An asparagine at the end of a glycine-rich loop marks this site on a RidA family protein from Chloroflexota. Beside it runs a helix with exposed alanines, and a helical minibinder of 78 residues lies across both loop and helix. All structures here are predictions, and every change in binding comes from a computational model's assessment of them, not from measurement.

Target sequence: MPKQHLNPSGMHTPTGYSHIVKAGDTIYVAGQVAVAPDGSVVGEGNAAAQAEQIYQNLQNALASVGAKLSDIVKTTTYILNPDDVGAVRESRLKYLNDNPPTSTLLIISRLARPEFLMEVEAIAYVG

Starting binder sequence: DEEFFRAFEKELEGMNLSQLQALWKRLFGQWWATFEEWQKRGYESKELRAQAKFINRQQVMTRKQIRIVKAELAAANQ

Co-folded model of the target and the binder:
Amino acid sequence: MPKQHLNPSGMHTPTGYSHIVKAGDTIYVAGQVAVAPDGSVVGEGNAAAQAEQIYQNLQNALASVGAKLSDIVKTTTYILNPDDVGAVRESRLKYLNDNPPTSTLLIISRLARPEFLMEVEAIAYVG
Amino acid sequence: DEEFFRAFEKELEGMNLSQLQALWKRLFGQWWATFEEWQKRGYESKELRAQAKFINRQQVMTRKQIRIVKAELAAANQ
């Protein structure tokens, strides 16, 4: 079964990974952070704003393989500050409310860069 | 803009929790409108990017004050 590795043009250029891999009917989306297509960080210090850019990035990655946010079956969300659980909830209600996917939420010590307050990875299914 | 933010910080210190939460929601709406227009223009408008960053800083300051007031209210209820 062929695998399709994509780095969509509307997203920042990754180093050492693909933004999205489609393996048959299952789609794996790399952890998305609040980096806009121009490479800038959106919403420094502001998890709610970071969540907005993150979900735009997820949507764009999925669109590159003909999928939608509604095709997501699993998310894993990483935040640094427990005070930001509200931002996670509000963004999920906004973007994933219809048939919401399975979810893991973790509070961790650090993400790859100090500007990042949140990261979301996803698995989608289009079968 | 530092003079603006110093004055803004003093305004926040005079607000109660309800006022701060309402302000945060208004600022997020303004931020979202700016962010959406920036996206529609292909992320190319330096003015909209700067405006979004300005509003973002107001939201960060407002959230900080909300945390302070919540801590004060929790202590007063002990």
């Amino acid at each position: 079964m062929p695998k399709q590795h994509l780095n969509p043009s509307g997203m920042h250029t990754p180093t050492g990974y693909s933004h999205i891999v489609k393996a048959g009917d299952t789609i794996y989306v790399a952890g998305q952070v609040a980096v806009a297509p121009d490479g800038s960080v959106v919403g420094e210090g502001n998890a709610a704003a970071q969540a907005e850019q993150i979900y735009q990035n997820l949507q764009n990655a999925l669109a590159s393989v003909g999928a939608k946010l509604s095709d997501i079956v699993k998310t894993t969300t990483y935040i640094l500050n427990p005070d930001d659980v509200g931002a996670v909830r509000e963004s999920r209600l906004k973007y994933l409310n219809d048939n919401p996917p399975t979810s893991t939420l973790l509070i961790i010590s650090r993400l790859a860069r100090p500007e990042f307050l949140m990261e979301v990875e996803a698995i989608a299914y289009v079968g | 803009d530092e003079e603006f933010f110093r004055a803004f910080e003093k305004e926040l210190e005079g607000m109660n929790l309800s006022q701060l939460q309402a302000l945060w929601k208004r600022l997020f709406g303004q931020w979202w409108a700016t962010f959406e227009e920036w996206q529609k223009r292909g992320y190319e408008s330096k003015e909209l990017r700067a405006q979004a960053k300005f509003i973002n800083r107001q939201q960060v300051m407002t959230r900080k004050q909300i945390r302070i007031v919540k801590a004060e209210l929790a202590a007063a209820n002990q």

At the start, aromatic side chains on the binder's second helix cover target Val42, Ala48, Ala49 and Glu52, while its third helix meets the loop ending at target Asn46. Every substitution is made in the binder, on the parent sequence, meaning the best design so far.

## Position 35

Binder Phe35 rests against target Val42, Gln53 and Gln56. What happens with leucine in place of Phe35?

Predicted affinity decreases, and the parent sequence stays. The variant has no reliable pose to inspect, but leucine may be a poor substitute for the broad, flat surface of a ring.

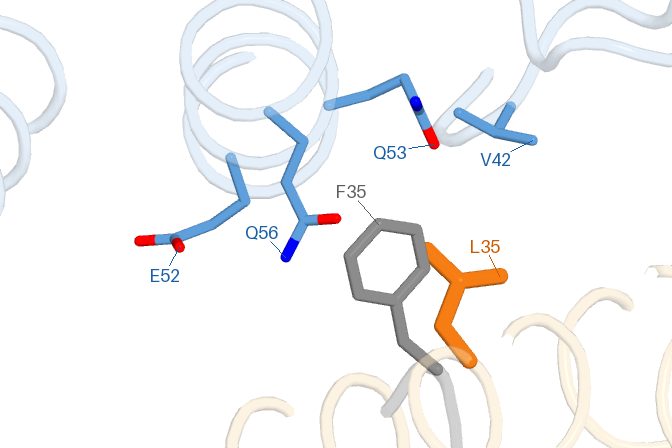
Leucine (orange) in place of binder Phe35 (gray), with target Val42, Glu52, Gln53 and Gln56 in blue. Only one of the repeated predictions is pictured each time, with dashes for its possible hydrogen bonds; the text counts only contacts that most of the models share.

## Position 39

Binder Gln39 lies against target Gln56 and hydrogen bonds to it. How does valine in place of Gln39 fare?

It ranks far higher and becomes the parent sequence. Valine still touches target Gln56, without the hydrogen bond. Elsewhere, binder Trp32 gains a hydrogen bond to target Glu52, and binder Tyr43 now meets and hydrogen bonds to target Gln53. The shorter side chain probably lets these aromatic neighbours settle against the target helix.

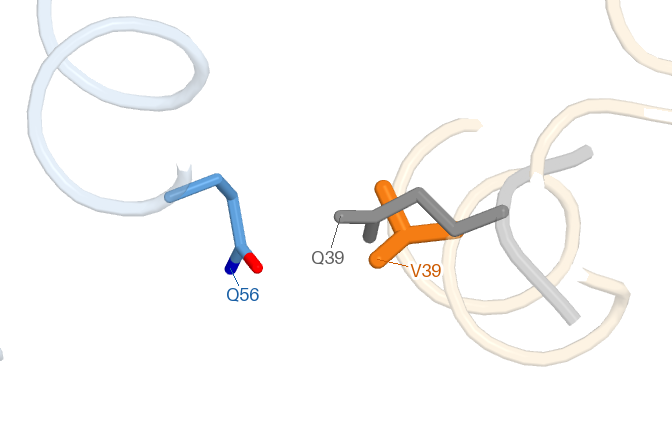
Valine in place of binder Gln39, with target Gln56.

## Positions 31 and 39

Binder Trp31 covers target Val42, Ala49 and Glu52, and binder Val39 touches target Gln56. What follows from glutamate in place of Trp31 and asparagine in place of Val39?

The pair is predicted to be strongly deleterious, and no dependable pose emerges. A carboxylate would plausibly be unwelcome on a nonpolar patch beside target Glu52, though the asparagine may contribute too.

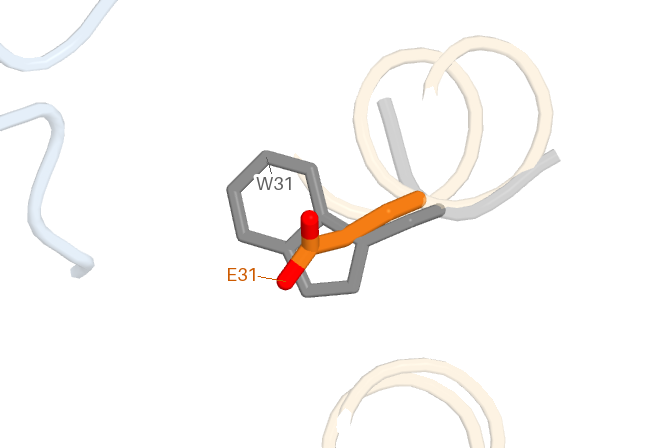
Glutamate in place of binder Trp31, with the parent binder overlaid on the variant's pose.

## Positions 31 and 49

Near the patch under binder Trp31, binder Arg49 hydrogen bonds to target Ser40 and the backbone of target Val41. What about tyrosine in place of Trp31 with asparagine in place of Arg49?

Predicted affinity is much lower. Tyrosine reaches only target Ala49, and asparagine finds no lasting partner. Binder Phe35 also loses target Val42, and binder Trp38 loses target Ala36. Together, the smaller side chains seem to loosen the fit along the target loop.

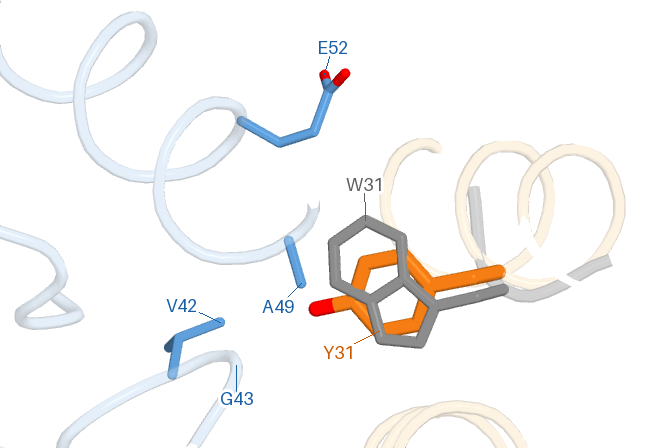
Tyrosine in place of binder Trp31, with target Val42, Gly43, Ala49 and Glu52.

## Positions 35 and 59

Binder Phe35 now touches target Val42, Glu52, Gln53 and Gln56, while binder Gln59 hydrogen bonds to target Asn46. What do histidine in place of Phe35 and asparagine in place of Gln59 do?

Together they are predicted to be neutral, and neither is kept. Histidine touches target Val42 and hydrogen bonds to target Gln53, while asparagine preserves the bond to target Asn46. Binder Tyr43 loses target Gln53, but binder Phe28 and Trp38 pick up target Ala49 and Asp38, respectively. Gains and losses appear to cancel.

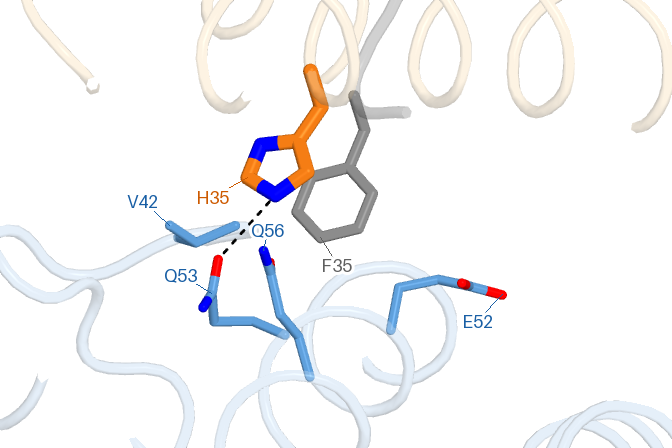
Histidine in place of binder Phe35, with target Val42, Glu52, Gln53 and Gln56.

## Positions 56 and 67

Binder Asn56 sits on target Gly43 and hydrogen bonds to the target's Asn46 and Glu44 backbone. Binder Arg67 only grazes target Asn81 and Asp83. How does tyrosine in place of Asn56 fare alongside alanine in place of Arg67?

The variant ranks far lower and cannot be placed reliably on the target. A bulky ring may not fit where the small amide meets the loop, but the two effects are not separated.

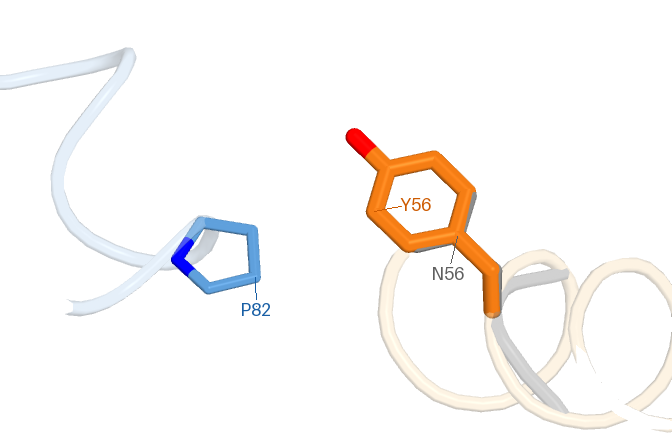
Tyrosine in place of binder Asn56, with target Pro82 and the parent binder overlaid on the variant's pose.

## Position 56

Binder Asn56 bonds to the target's Asn46 and Glu44 backbone through an amide. What happens with a hydroxyl there, using threonine in place of Asn56?

This is predicted to impair binding severely. Threonine still rests on target Gly43, but the hydrogen bonds are gone. Being small and polar is apparently insufficient without the amide's reach and geometry.

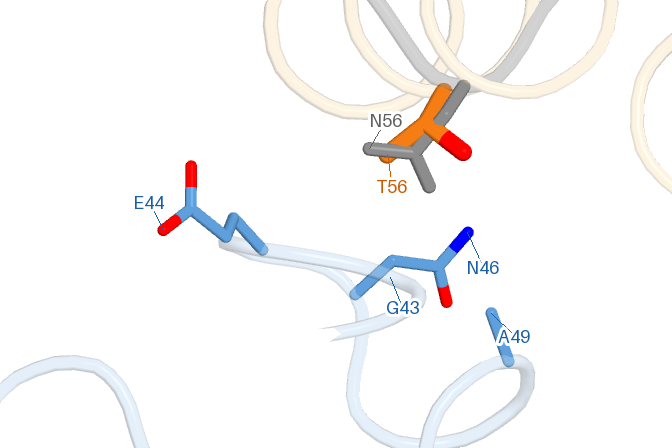
Threonine in place of binder Asn56, with target Gly43, Glu44, Asn46 and Ala49.

## Positions 39 and 67

Binder Val39 leans on target Gln56, and binder Arg67 brushes target Asn81 and Asp83. What comes of proline in place of Val39 and asparagine in place of Arg67?

Predicted affinity decreases sharply, leaving no trustworthy pose. Proline lacks the backbone hydrogen used in helical bonding, so it may distort the binder's second helix, although a cost from the asparagine cannot be excluded.

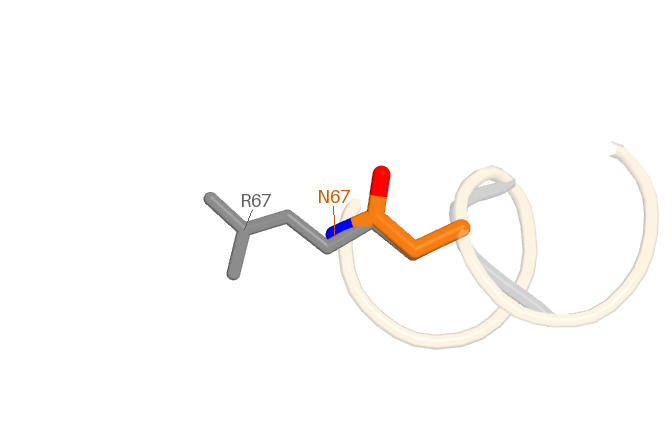
Asparagine in place of binder Arg67, with the parent binder overlaid on the variant's pose.

## Position 63

Binder Arg63 forms a salt bridge with target Asp84. Where does lysine in place of Arg63 rank?

It ranks about level with the parent sequence, which is retained. Lysine makes no persistent target contact, suggesting that this particular salt bridge adds little, as is common for charge pairs exposed to water.

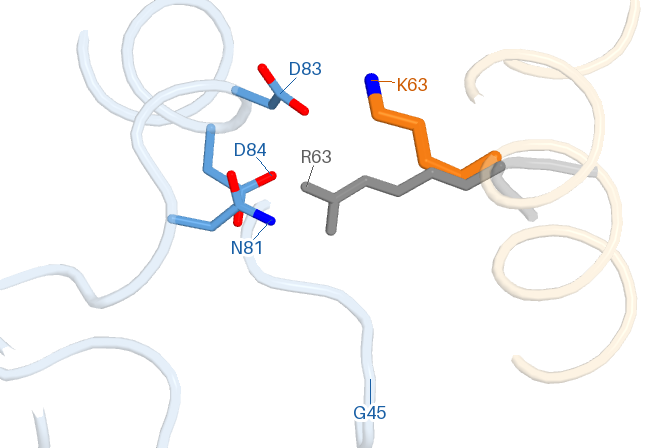
Lysine in place of binder Arg63, with target Gly45, Asn81, Asp83 and Asp84.

## Positions 35 and 49

Binder Phe35 spans target Val42 and the adjacent helix, while binder Arg49 bonds to target Ser40 and Val41. What is the effect of isoleucine in place of Phe35 with glutamine in place of Arg49?

The combination is predicted to be highly deleterious, and its pose is uncertain. Losing the ring may matter, as the leucine variant suggests, but glutamine also removes charge and length.

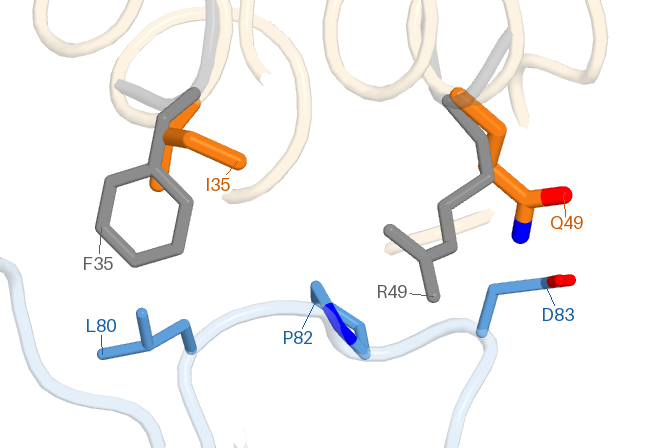
Isoleucine in place of binder Phe35 and glutamine in place of binder Arg49, with target Leu80, Pro82 and Asp83 and the parent binder overlaid on the variant's pose.

## Positions 31 and 49 again

Binder Trp31 lies over target Val42, Ala49 and Glu52, and binder Arg49 reaches target Ser40 and Val41. How do methionine in place of Trp31 and methionine in place of Arg49 perform?

The variant ranks much lower, with no convincing placement on the target. A flexible, nonpolar chain probably reproduces neither tryptophan's wide face nor arginine's hydrogen bonding, though the share of each is unknown.

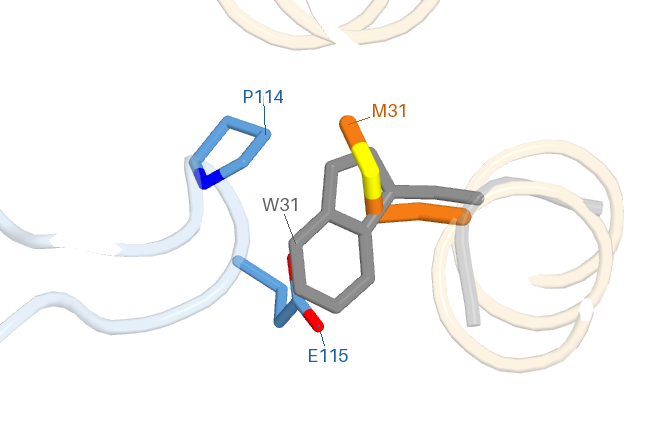
Methionine in place of binder Trp31, with target Pro114 and Glu115 and the parent binder overlaid on the variant's pose.

## Positions 36 and 49

Binder Glu36 has no regular target partner, whereas binder Arg49 bonds to the target's Ser40 and Val41 backbone. What happens with lysine in place of Glu36 and lysine in place of Arg49?

Predicted affinity increases, and both substitutions enter the parent sequence. Binder Lys49 exchanges the hydrogen bonds for a salt bridge with target Asp38, while binder Lys36 remains unpaired. The new bridge may help, as may a more positive binder facing an acidic site, so neither substitution can take the credit alone.

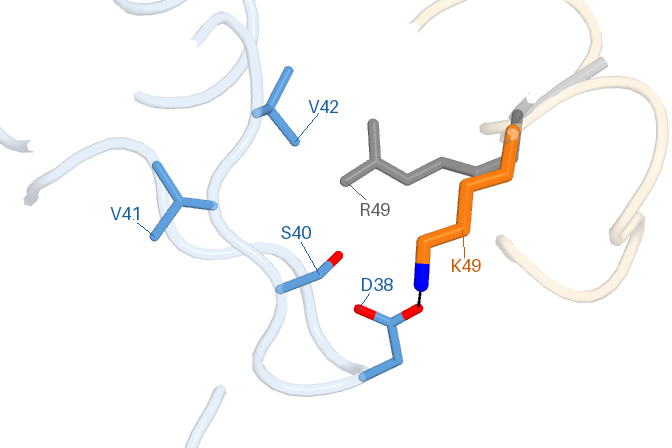
Lysine in place of binder Arg49, with target Asp38, Ser40, Val41 and Val42.

## Position 35 again

In the new parent sequence, binder Phe35 still contacts target Val42, Glu52, Gln53 and Gln56. What does histidine in place of Phe35 do by itself?

It is predicted to impair binding and is not kept. Histidine again touches target Val42 and bonds to target Gln53, but binder Trp32 loses its hydrogen bond to target Glu52, and binder Tyr43 its packing against target Gln53. The compensating contacts of the earlier, neutral histidine variant do not appear, perhaps because position 59 or the parent sequence differs.

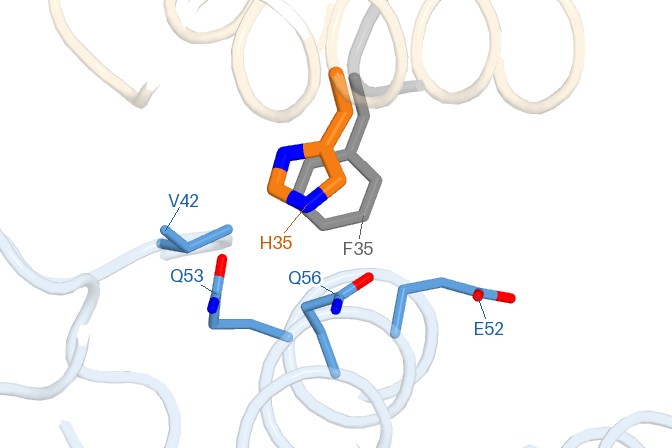
Histidine in place of binder Phe35, with target Val42, Glu52, Gln53 and Gln56.

## Position 63 again

Binder Arg63 now hydrogen bonds to the backbone of target Asp83 as well as pairing with target Asp84. What about tyrosine in place of Arg63?

Predicted affinity is essentially unchanged, so arginine stays. Tyrosine hydrogen bonds to target Asp84. Taken with the lysine variant, this suggests a tolerant position that does not require a positive charge.

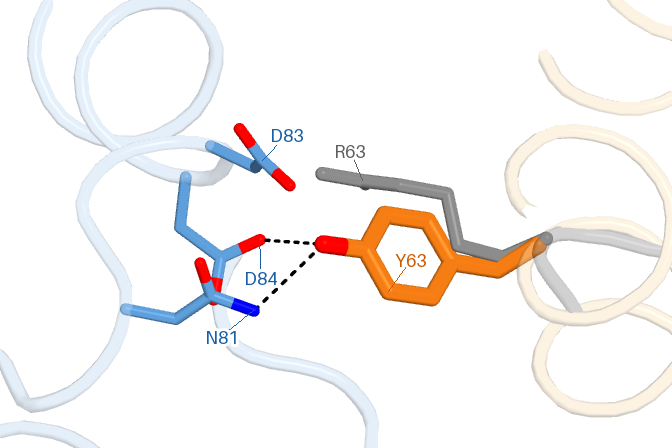
Tyrosine in place of binder Arg63, with target Asn81, Asp83 and Asp84.

## Positions 32 and 56

Binder Trp32 lies against target Glu52 and Lys94, hydrogen bonding to the former, and binder Asn56 bonds to target Glu44 and Asn46. Where does a variant with glutamate in place of Trp32 and threonine in place of Asn56 rank?

It ranks lower. Glutamate forms a salt bridge with target Lys94 but sits near the like charge of target Glu52, and threonine again keeps only target Gly43. The drop is milder than for threonine alone, but the parent sequence has changed, so this does not show that glutamate helps.

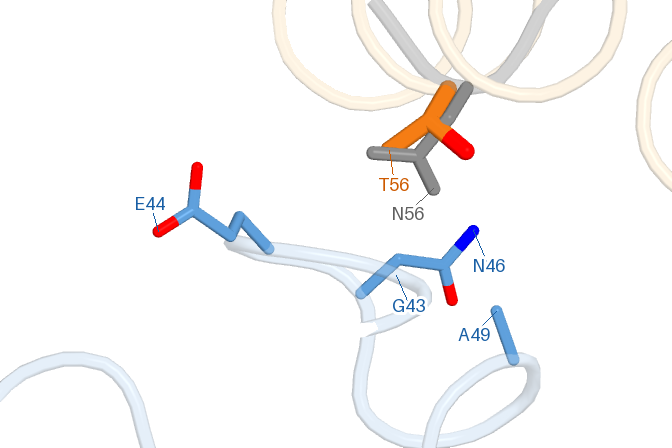
Threonine in place of binder Asn56, with target Gly43, Glu44, Asn46 and Ala49.

## Position 56 again

Binder Asn56 rests on target Gly43 and links target Glu44 and Asn46. What happens when its amide sits one carbon farther out, with glutamine in place of Asn56?

Predicted affinity is far lower. Glutamine touches target Gly43 and Glu44 and bonds to their backbone, but misses target Asn46. Binder Trp24 also loses target Ala48, and binder Arg67 its salt bridge with target Asp83, although binder Phe28 gains target Ala49. The extra length probably shifts how the binder sits.

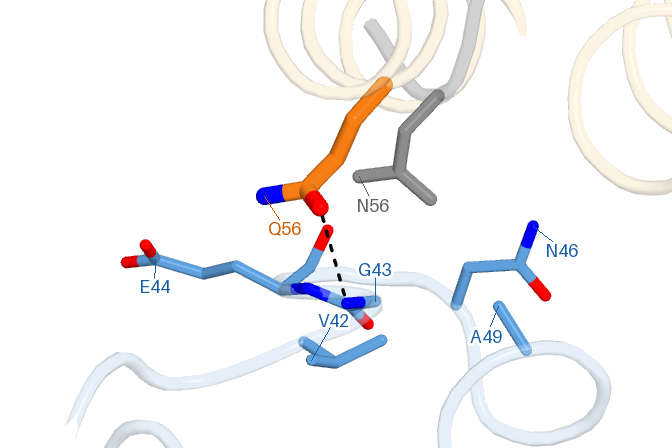
Glutamine in place of binder Asn56, with target Val42, Gly43, Glu44, Asn46 and Ala49.

## Positions 38 and 43

Binder Trp38 covers target Ala36 and Val42. Binder Tyr43 touches target Ala36, Pro37 and Gln53, hydrogen bonding to the glutamine. What follows from methionine in place of Trp38 and isoleucine in place of Tyr43?

The pair is predicted to impair binding greatly and yields no reliable pose. Nonpolar character alone seems unable to replace these rings, though which matters more is unresolved.

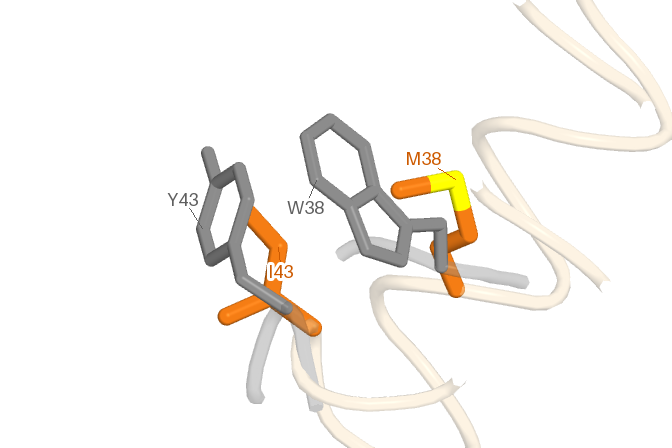
Isoleucine in place of binder Tyr43 and methionine in place of binder Trp38, with the parent binder overlaid on the variant's pose.

## What the predictions favor

The best design overall carries lysine in place of Glu36, valine in place of Gln39 and lysine in place of Arg49. It ranks far higher than the start, and its interface is predicted with confidence.

Final binder sequence: DEEFFRAFEKELEGMNLSQLQALWKRLFGQWWATFKEWVKRGYESKELKAQAKFINRQQVMTRKQIRIVKAELAAANQ

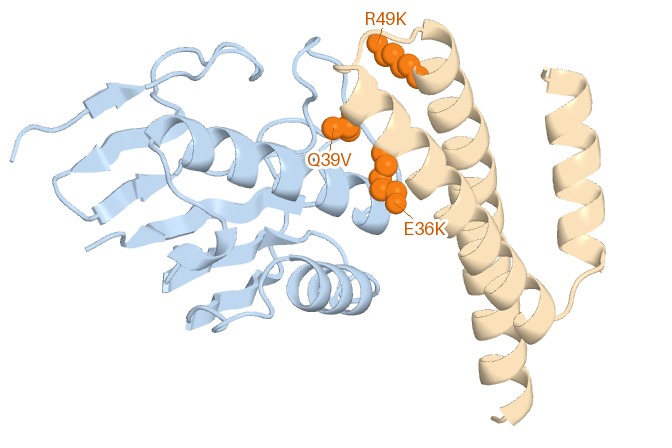
The whole final complex, with the target in pale blue, the binder in pale orange and side chains that differ from the start as orange spheres.

The predictions favor a broad aromatic face over target Val42 and the neighbouring helix. Binder Trp31 and Phe35 form its centre, with Trp38 and Tyr43 toward target Ala36. Binder Trp24, Phe28 and Trp32 extend it, though none is tested alone. At binder position 39, valine is preferred to glutamine, probably for the room it leaves, since it is not itself among the final design's contacts.

At the glycine-rich loop, they favor asparagine at binder position 56, sized to bond with both the target's Glu44 backbone and Asn46, with binder Gln59 and Val60 alongside. Lysines at binder positions 36 and 49 are favored as a pair, the latter meeting target Asp38. Binder Arg63 and Arg67 face target Asp83 and Asp84, and position 63 also accepts lysine or tyrosine.

The predictions argue against trading the central rings for aliphatic or acidic side chains, and against changing the length or shape of binder Asn56. Proline within the binder's second helix is probably best avoided too.